# A nanobody against a DUF222 domain

An aspartate puts a negative charge at the end of a helical stretch rich in alanine and glutamine. This surface belongs to our target, a DUF222 domain-containing protein from Actinoplanes, and the binder is a nanobody of 126 residues.

Target sequence: MSDFTVSIERLLTQVHHWEERRWSQPAGPVTRAQAVFALAQQLADLGAEAEKTPAREVPFVHAMVLPDQLRVLAADIMAAGPPPELLTRATTAVTETRSAL

Starting binder: QVQLVESGGGLVQPGGSLRLSCAASGFFSLIWRQLTMGWFRQAPGQGLEAVAAIGARGGTTYYADSVKGRFTISRDNSKNTLYLQMNSLRAEDTAVYYCAAVLFNDSVDLSAFEYWGQGTLVTVSS

Folding the sequences together gives this model.
């Protein structure tokens, strides 16, 4: 199991049952939802980089769908056959986000 | 704690140039990339007006009609710094210039911006 896969599963375990009130709590200067949504956009950008396609904006729906979005985005990265350096960057983004929650 | 700190203001002759900088701190790098950032100005006795803005991750730029072709907004994501290159300066450009930022919002309306610097004075005079 890659370090990236381990890191994303730890994040999902932490947040997948959060109700809206927990998502609204602070993560430094932003809400936890804002912090995790920034991660979702970074994972989308990394996935596009691995696929060699243009980056696209991740839609914000509401905080409760963020775990599902993260799971899809992580799967997309892995499906693209990413180089190890890209996986290191993805893992760093996840661990930085978890440290802020 | 978030801080936006402007620099580069001063006295300049009409027709001259200045480059304003805005250093951002208190955001981790992932949040910085998601900010829409802008420059606003306030001349004596006037309200705040939007001058220029630049979207997240180098996205869409906006310029007020009064500065198009003379001012250029840019950002350096590796340094968490926003810039405004001001060329062909005129007396009516005299104002306090404010750096501002907002997360997950593309609006250039004053009310949308959440984080503000303290301002830097630009005076264009002979």
């Amino acid at each position: 199991m890659s370090d990236f896969t381990v890191s994303i599963e730890r994040l999902l375990t932490q947040v997948h049952h959060w109700e809206e009130r927990r998502w609204s709590q602070p993560a430094g200067p932003v809400t936890r939802a804002q912090a995790v949504f920034a991660l979702a956009q970074q994972l989308a950008d990394l996935g596009a980089e691995a696929e060699k396609t243009p980056a696209r904006e991740v839609p914000f729906v509401h905080a409760m769908v963020l775990p599902d979005q993260l799971r899809v985005l992580a799967a997309d990265i892995m499906a693209a056959g990413p180089p190890p350096e890209l996986l290191t960057r993805a893992t760093t983004a996840v661990t930085e986000t978890r440290s802020a929650l | 704690q978030v801080q936006l700190v402007e620099s580069g203001g001063g006295l300049v002759q009409p027709g001259g140039s200045l480059r304003l900088s805005c250093a951002a701190s208190g955001f981790f790098s992932l949040i910085w990339r998601q900010l829409t950032m802008g420059w606003f100005r306030q001349a004596p006795g006037q309200g705040l007006e939007a001058v220029a803005a630049i979207g997240a991750r180098g996205g869409t730029t906006y310029y007020a009609d009064s500065v198009k072709g003379r001012f250029t907004i840019s950002r350096d994501n590796s340094k968490n710094t926003l810039y405004l290159q001001m060329n062909s300066l005129r007396a009516e450009d005299t104002a306090v210039y404010y750096c501002a930022a907002v997360l997950f919002n593309d609006s250039v309306d004053l009310s949308a911006f959440e984080y503000w610097g303290q301002g830097t004075l630009v005076t264009v005079s002979s």

All structures here are computed, so every effect on binding is a prediction rather than a measurement. Numbering runs sequentially along each chain, without an antibody scheme. Each mutant is made from, and compared with, the best design so far, called the reference.

## CDR2 and its neighbouring loops

The first swap is glycine 58 to arginine, in the binder's CDR2. The starting design has no reliable placement on the target, so none of its residues has known partners. With Arg58, the binder is predicted to bind about as before. The arginine only grazes target Ala55 and Glu57, probably too lightly to matter, and is not kept.

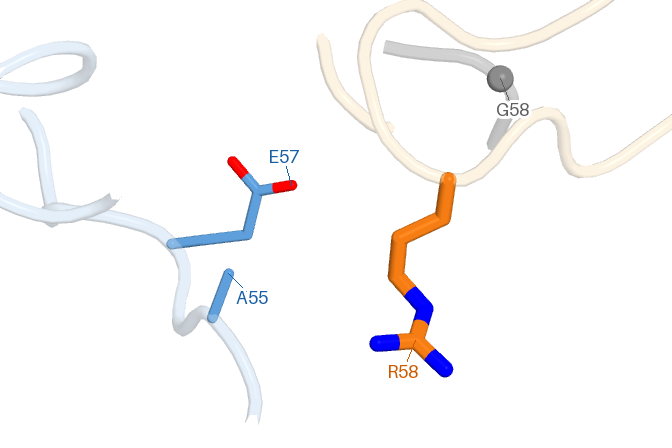
Glycine 58 to arginine beside target Ala55 and Glu57, with the old residue gray, the new one orange and target residues blue. Each close-up shows one of several predicted models, with close polar atoms joined by dashes; the description keeps to bonds found in a majority of the models.

Next door, arginine 57 to glycine strips a long, charged side chain from CDR2. In comparison to the reference, this binder shows a predicted loss of affinity. Its placement is uncertain too, so contacts cannot explain the loss.

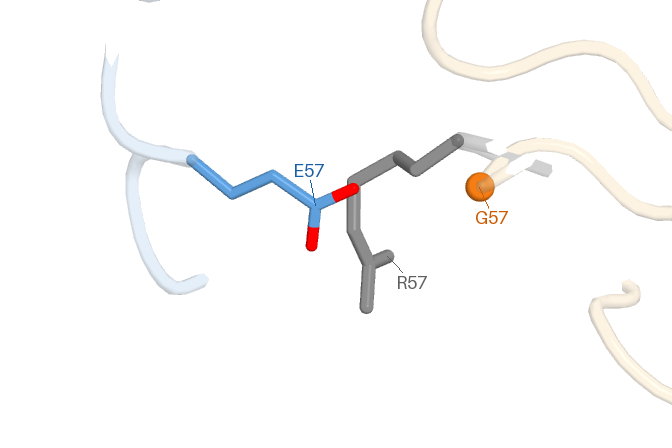
Arginine 57 to glycine near target Glu57, with the old binder laid onto the new pose.

One mutant combines phenylalanine 28 to asparagine and glutamine 34 to glycine in CDR1 with asparagine 105 to lysine in CDR3. Its modelled affinity appears lower than that of the reference. No clear binding mode emerges, and the swaps cannot be judged separately.

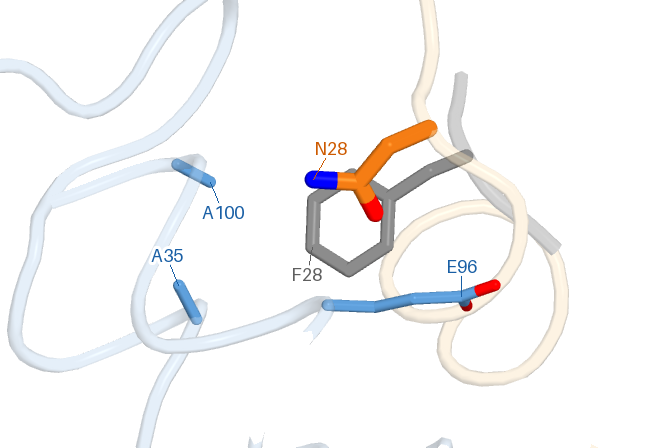
Phenylalanine 28 to asparagine, with target Ala35, Glu96 and Ala100.

Leucine 103 to threonine makes a CDR3 side chain shorter and more polar. Set against the reference, the mutant is predicted to be a weaker binder. Lost hydrophobic surface may be the cause, but there is no dependable pose to check this against.

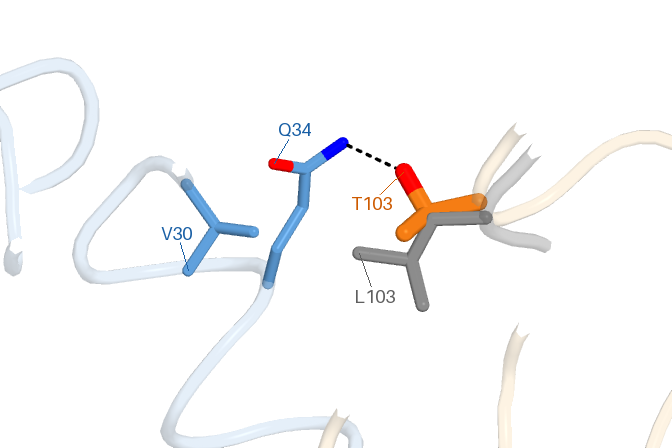
Leucine 103 to threonine, with target Val30 and Gln34.

Now take glycine 26 to asparagine and glutamine 34 to valine in CDR1, together with arginine 57 to histidine in CDR2. Judged against the reference, the computed hold on the target is looser. Where the binder sits remains unresolved, and so does the cause.

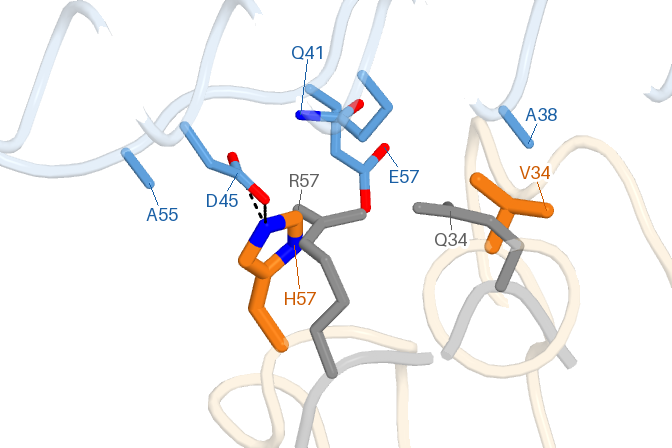
Arginine 57 to histidine and glutamine 34 to valine, with target Ala38, Gln41, Asp45, Ala55 and Glu57.

Alanine 56 to valine adds a little bulk to CDR2. So altered, the binder is expected to bind the target less readily. Again the model offers no trustworthy contacts to say why.

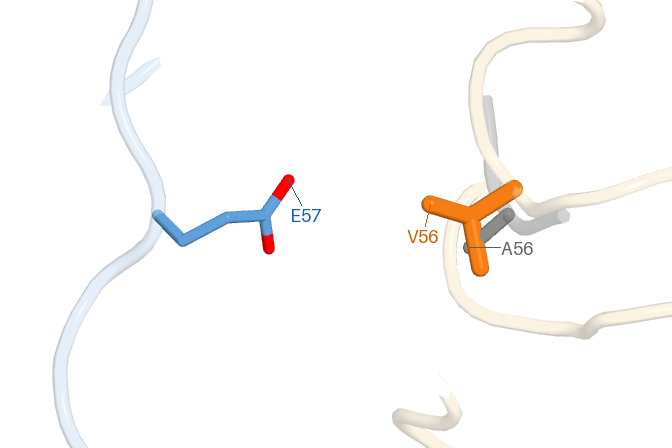
Alanine 56 to valine, with target Glu57.

Another mutant changes every CDR: glycine 26 to threonine, arginine 57 to leucine and leucine 103 to isoleucine. Compared with the reference, it shows a loss of predicted affinity. It finds no convincing placement that could explain this, and the starting design remains the reference.

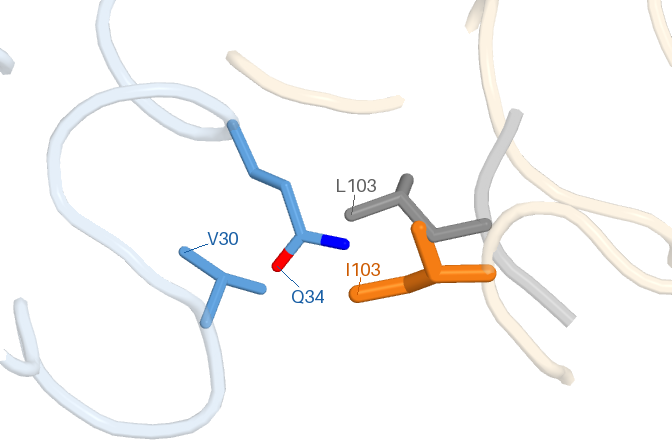
Leucine 103 to isoleucine, with target Val30 and Gln34.

## The CDR1 loop

Leucine 30 to valine shortens a hydrophobic CDR1 side chain, again one without known partners. The mutant's predicted affinity is far higher than that of the reference, which it replaces. The binder now has a defined pose, with its Val30 resting against target Ala38, Leu39 and Gln42 on one helix and Ala93 on another. A compact, branched side chain plausibly fits between these helices where the longer leucine cannot.

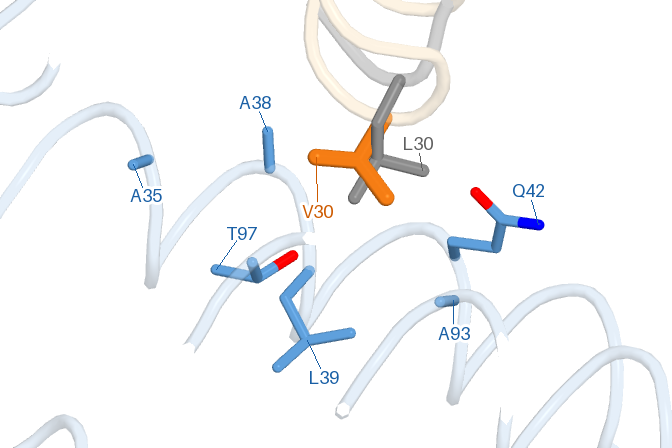
Leucine 30 to valine, with target Ala35, Ala38, Leu39, Gln42, Ala93 and Thr97.

Phenylalanine 28 to threonine removes a binder ring that lies against target Ala35, Glu96 and Ala100. Set against the reference, this mutant is a stronger binder in the model, and it is carried forward. Thr28 touches only Glu96, but the backbone of binder Val30 gains a hydrogen bond to that glutamate. The smaller, β-branched residue may let the loop settle more favorably against the helix.

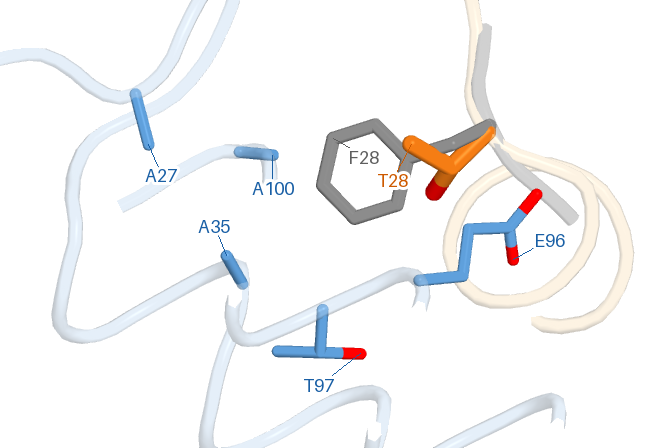
Phenylalanine 28 to threonine, with target Ala35, Glu96, Thr97 and Ala100.

## CDR3 and the target loop at Pro29

In CDR3, leucine 103 to phenylalanine comes with tyrosine 115 to isoleucine. Binder Leu103 sits against target Val30 and Gln34, while Tyr115 hydrogen-bonds to the backbone of target Pro29. The mutant's predicted hold is looser than that of the reference. Phe103 contacts target Pro29 and Val30 but not Gln34, and Ile115, lacking a hydroxyl, makes no lasting contact. Either the shifted packing or the lost hydrogen bond could be responsible.

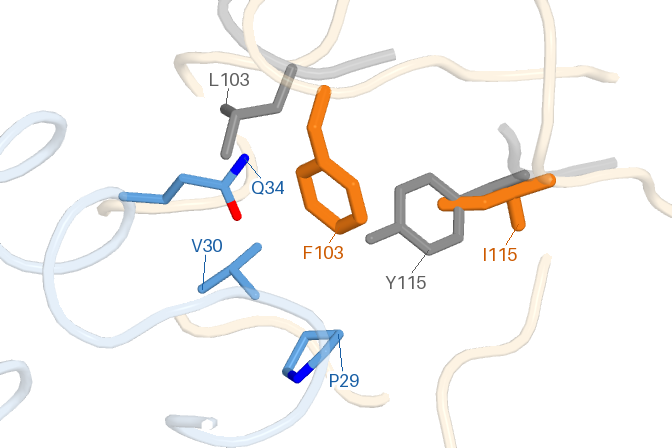
Leucine 103 to phenylalanine and tyrosine 115 to isoleucine, with target Pro29, Val30 and Gln34.

## The target helix from Gln34 to Asp45

Consider tryptophan 32 to phenylalanine and glutamine 34 to serine in CDR1, plus threonine 60 to serine in CDR2. Of the old residues, only binder Gln34 touches the target consistently, at Ala38 and Gln41. With these swaps the binder is predicted to bind more readily, and it becomes the reference.

Phe32 and Ser60 still have no steady partner, and Ser34 just brushes target Ala38. The gain in contacts is at the unchanged binder Arg33, which now leans on target Gln42 and forms a salt bridge with Asp45. Smaller neighbours may give this arginine room, although no single swap can take the credit.

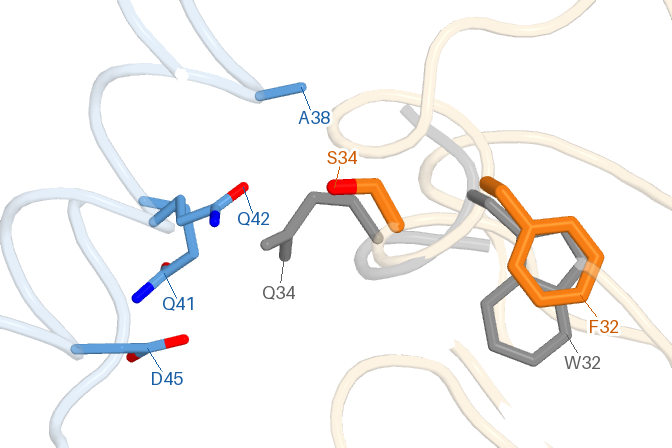
Glutamine 34 to serine and tryptophan 32 to phenylalanine, with target Ala38, Gln41, Gln42 and Asp45.

Arginine 57 to glutamine is paired with leucine 103 to serine. Binder Arg57 lies along target Gln41 and also forms a salt bridge with Asp45, while Leu103 covers target Val30 and Gln34. In comparison to the reference, the mutant shows a large loss of computed affinity. It no longer has a reliable pose. Glutamine lacks the charge and serine the hydrophobic bulk, and both may matter, in line with the earlier losses involving these positions.

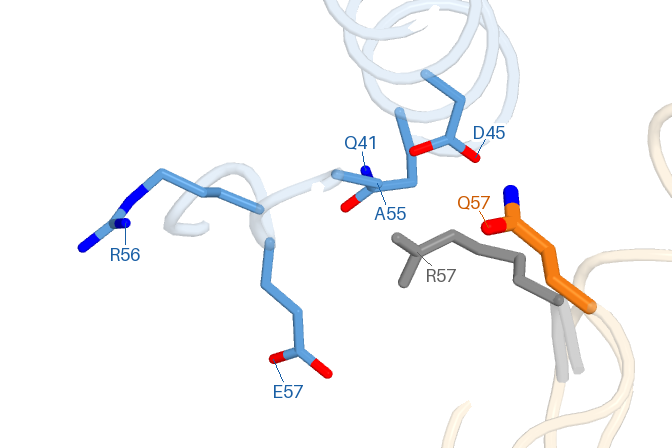
Arginine 57 to glutamine, with the mutant laid onto the earlier pose beside target Gln41, Asp45, Ala55, Arg56 and Glu57.

Within CDR1, valine 30 to asparagine, arginine 33 to serine and serine 34 to tryptophan come together. Binder Val30 nestles against target Ala38, Leu39 and Ala93, with its backbone hydrogen-bonded to Glu96. Arg33 engages target Gln42 and Asp45, and Ser34 skims Ala38. The mutant's modelled affinity appears far lower than that of the reference.

Asn30 touches and hydrogen-bonds to target Gln42, Ser33 has no stable contact, and Trp34 lies on target Phe37, Ala38 and Gln41. Binder Thr28 also loses its packing on Glu96, Ser29 its backbone bond to Glu96, and Ile31 its contact with Ala35. The new contacts probably cannot repay the lost salt bridge and the disturbed seating of the loop.

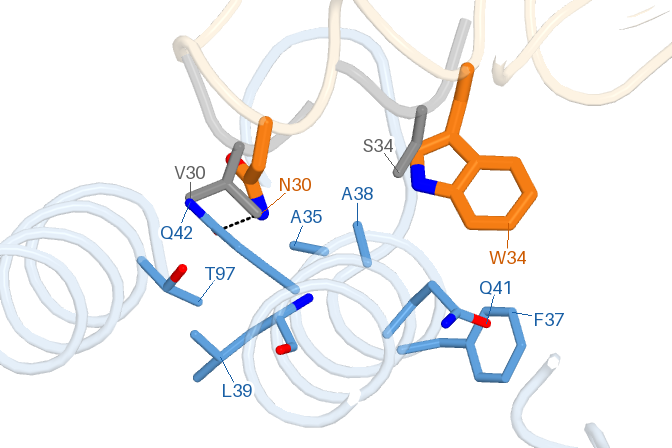
Valine 30 to asparagine and serine 34 to tryptophan, with target Phe37, Ala38, Leu39, Gln41 and Gln42.

Arginine 33 to proline accompanies phenylalanine 104 to tryptophan. Binder Arg33 meets target Gln42 and Asp45, and Phe104, in CDR3, rests on target Gln34, Phe37 and Ala38. Set against the reference, this is predicted to be a much weaker binder. Trp104 keeps the same partners, but Pro33 has no steady ones, and target Glu96 loses both the packing of binder Thr28 and the backbone bond from binder Val30. Proline, which removes the charge and constrains the backbone, is the likelier cause, though it is not tested alone.

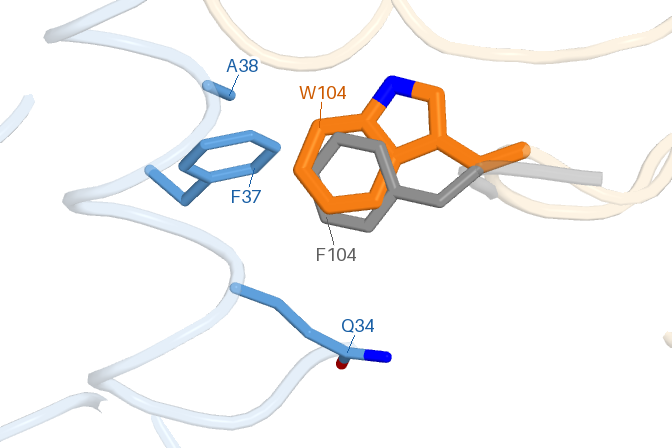
Phenylalanine 104 to tryptophan, with target Gln34, Phe37 and Ala38.

## The target helix around Glu96

Threonine 28 to isoleucine is combined with asparagine 105 to lysine. Binder Thr28 touches target Glu96, whereas Asn105 has no regular partner. Judged against the reference, the mutant's predicted hold is firmer, and both swaps are kept.

Ile28 reaches target Glu96, Thr97 and Ala100, while Lys105 makes no persistent contact. Binder Val30 gains target Gln42 but gives up Ala93 and its backbone bond to Glu96, and binder Ile31 leaves Ala35. Isoleucine may help by adding nonpolar surface while keeping threonine's β-branch, but a longer-range effect of the lysine's charge cannot be excluded.

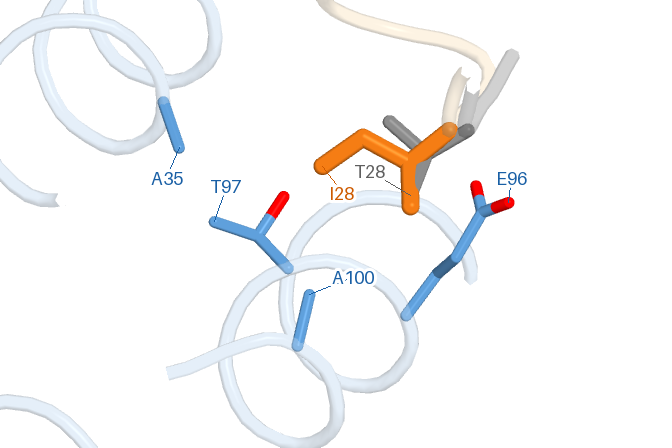
Threonine 28 to isoleucine, with target Ala35, Glu96, Thr97 and Ala100.

Now take phenylalanine 27 to histidine, isoleucine 28 to leucine and serine 29 to glycine. Binder Phe27 lies against target Pro29, Ile28 spans Glu96, Thr97 and Ala100, and Ser29 hydrogen-bonds to Glu96 through both backbone and side chain. With these swaps, the binder is expected to bind far less readily. Its placement becomes uncertain, so no new contacts can be assigned. A more polar ring, the missing β-branch and a flexible glycine with no hydroxyl could each unsettle the loop.

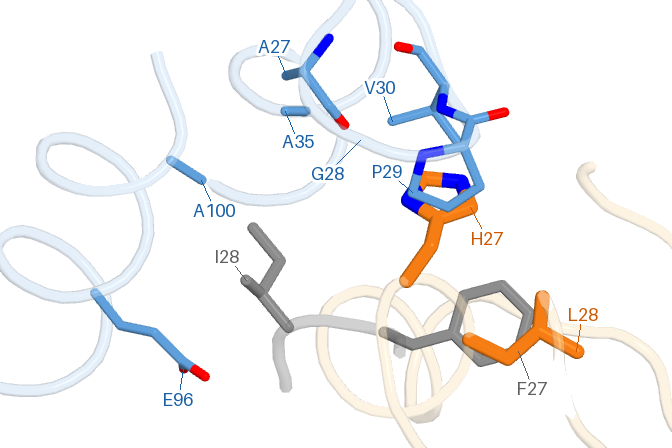
Phenylalanine 27 to histidine and isoleucine 28 to leucine, with the mutant laid onto the earlier pose beside target Pro29, Val30, Ala35, Glu96 and Ala100.

## The whole interface

The best design carries Ile28, Val30, Phe32, Ser34, Ser60 and Lys105. It is predicted to bind far better than the start, and its interface is modelled with confidence.

Final binder: QVQLVESGGGLVQPGGSLRLSCAASGFISVIFRSLTMGWFRQAPGQGLEAVAAIGARGGSTYYADSVKGRFTISRDNSKNTLYLQMNSLRAEDTAVYYCAAVLFKDSVDLSAFEYWGQGTLVTVSS

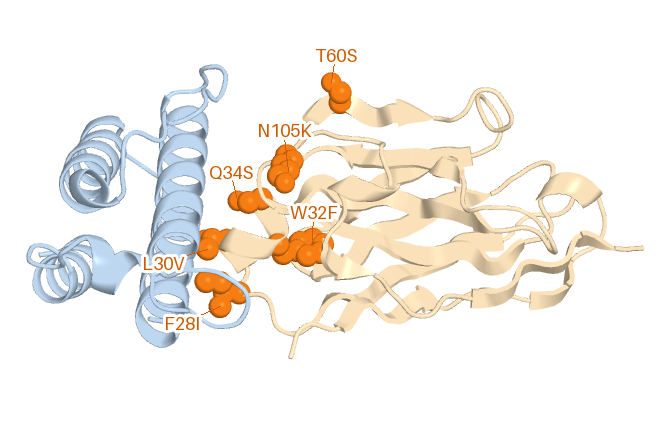
The final complex, with the target pale blue, the binder pale orange and side chains that differ from the start as orange spheres.

The predictions favor a CDR1 seated across the target's helices. Binder position 30 wants a compact hydrophobic residue against target Ala38, Leu39 and Gln42, and valine there gives the largest predicted gain. Position 28 does best with a β-branched side chain, with isoleucine covering target Glu96, Thr97 and Ala100, while binder Ser29 supplies hydrogen bonding to Glu96.

Around this core, the models favor arginines at binder positions 33 and 57 to pair with target Asp45. Nonpolar side chains complete the interface: binder Val2 and Phe27 on target Pro29, Ile31 and Leu103 on target Val30, and Phe104 on target Gln34, Phe37 and Ala38.

The predictions argue against leucine at binder position 30, phenylalanine at 28, a small polar residue at 103 and the removal of Arg57. On the less certain evidence of combined swaps, they also disfavor a polar residue at 30, the loss of Arg33 or Tyr115, and glycine or proline in the part of CDR1 that meets the target.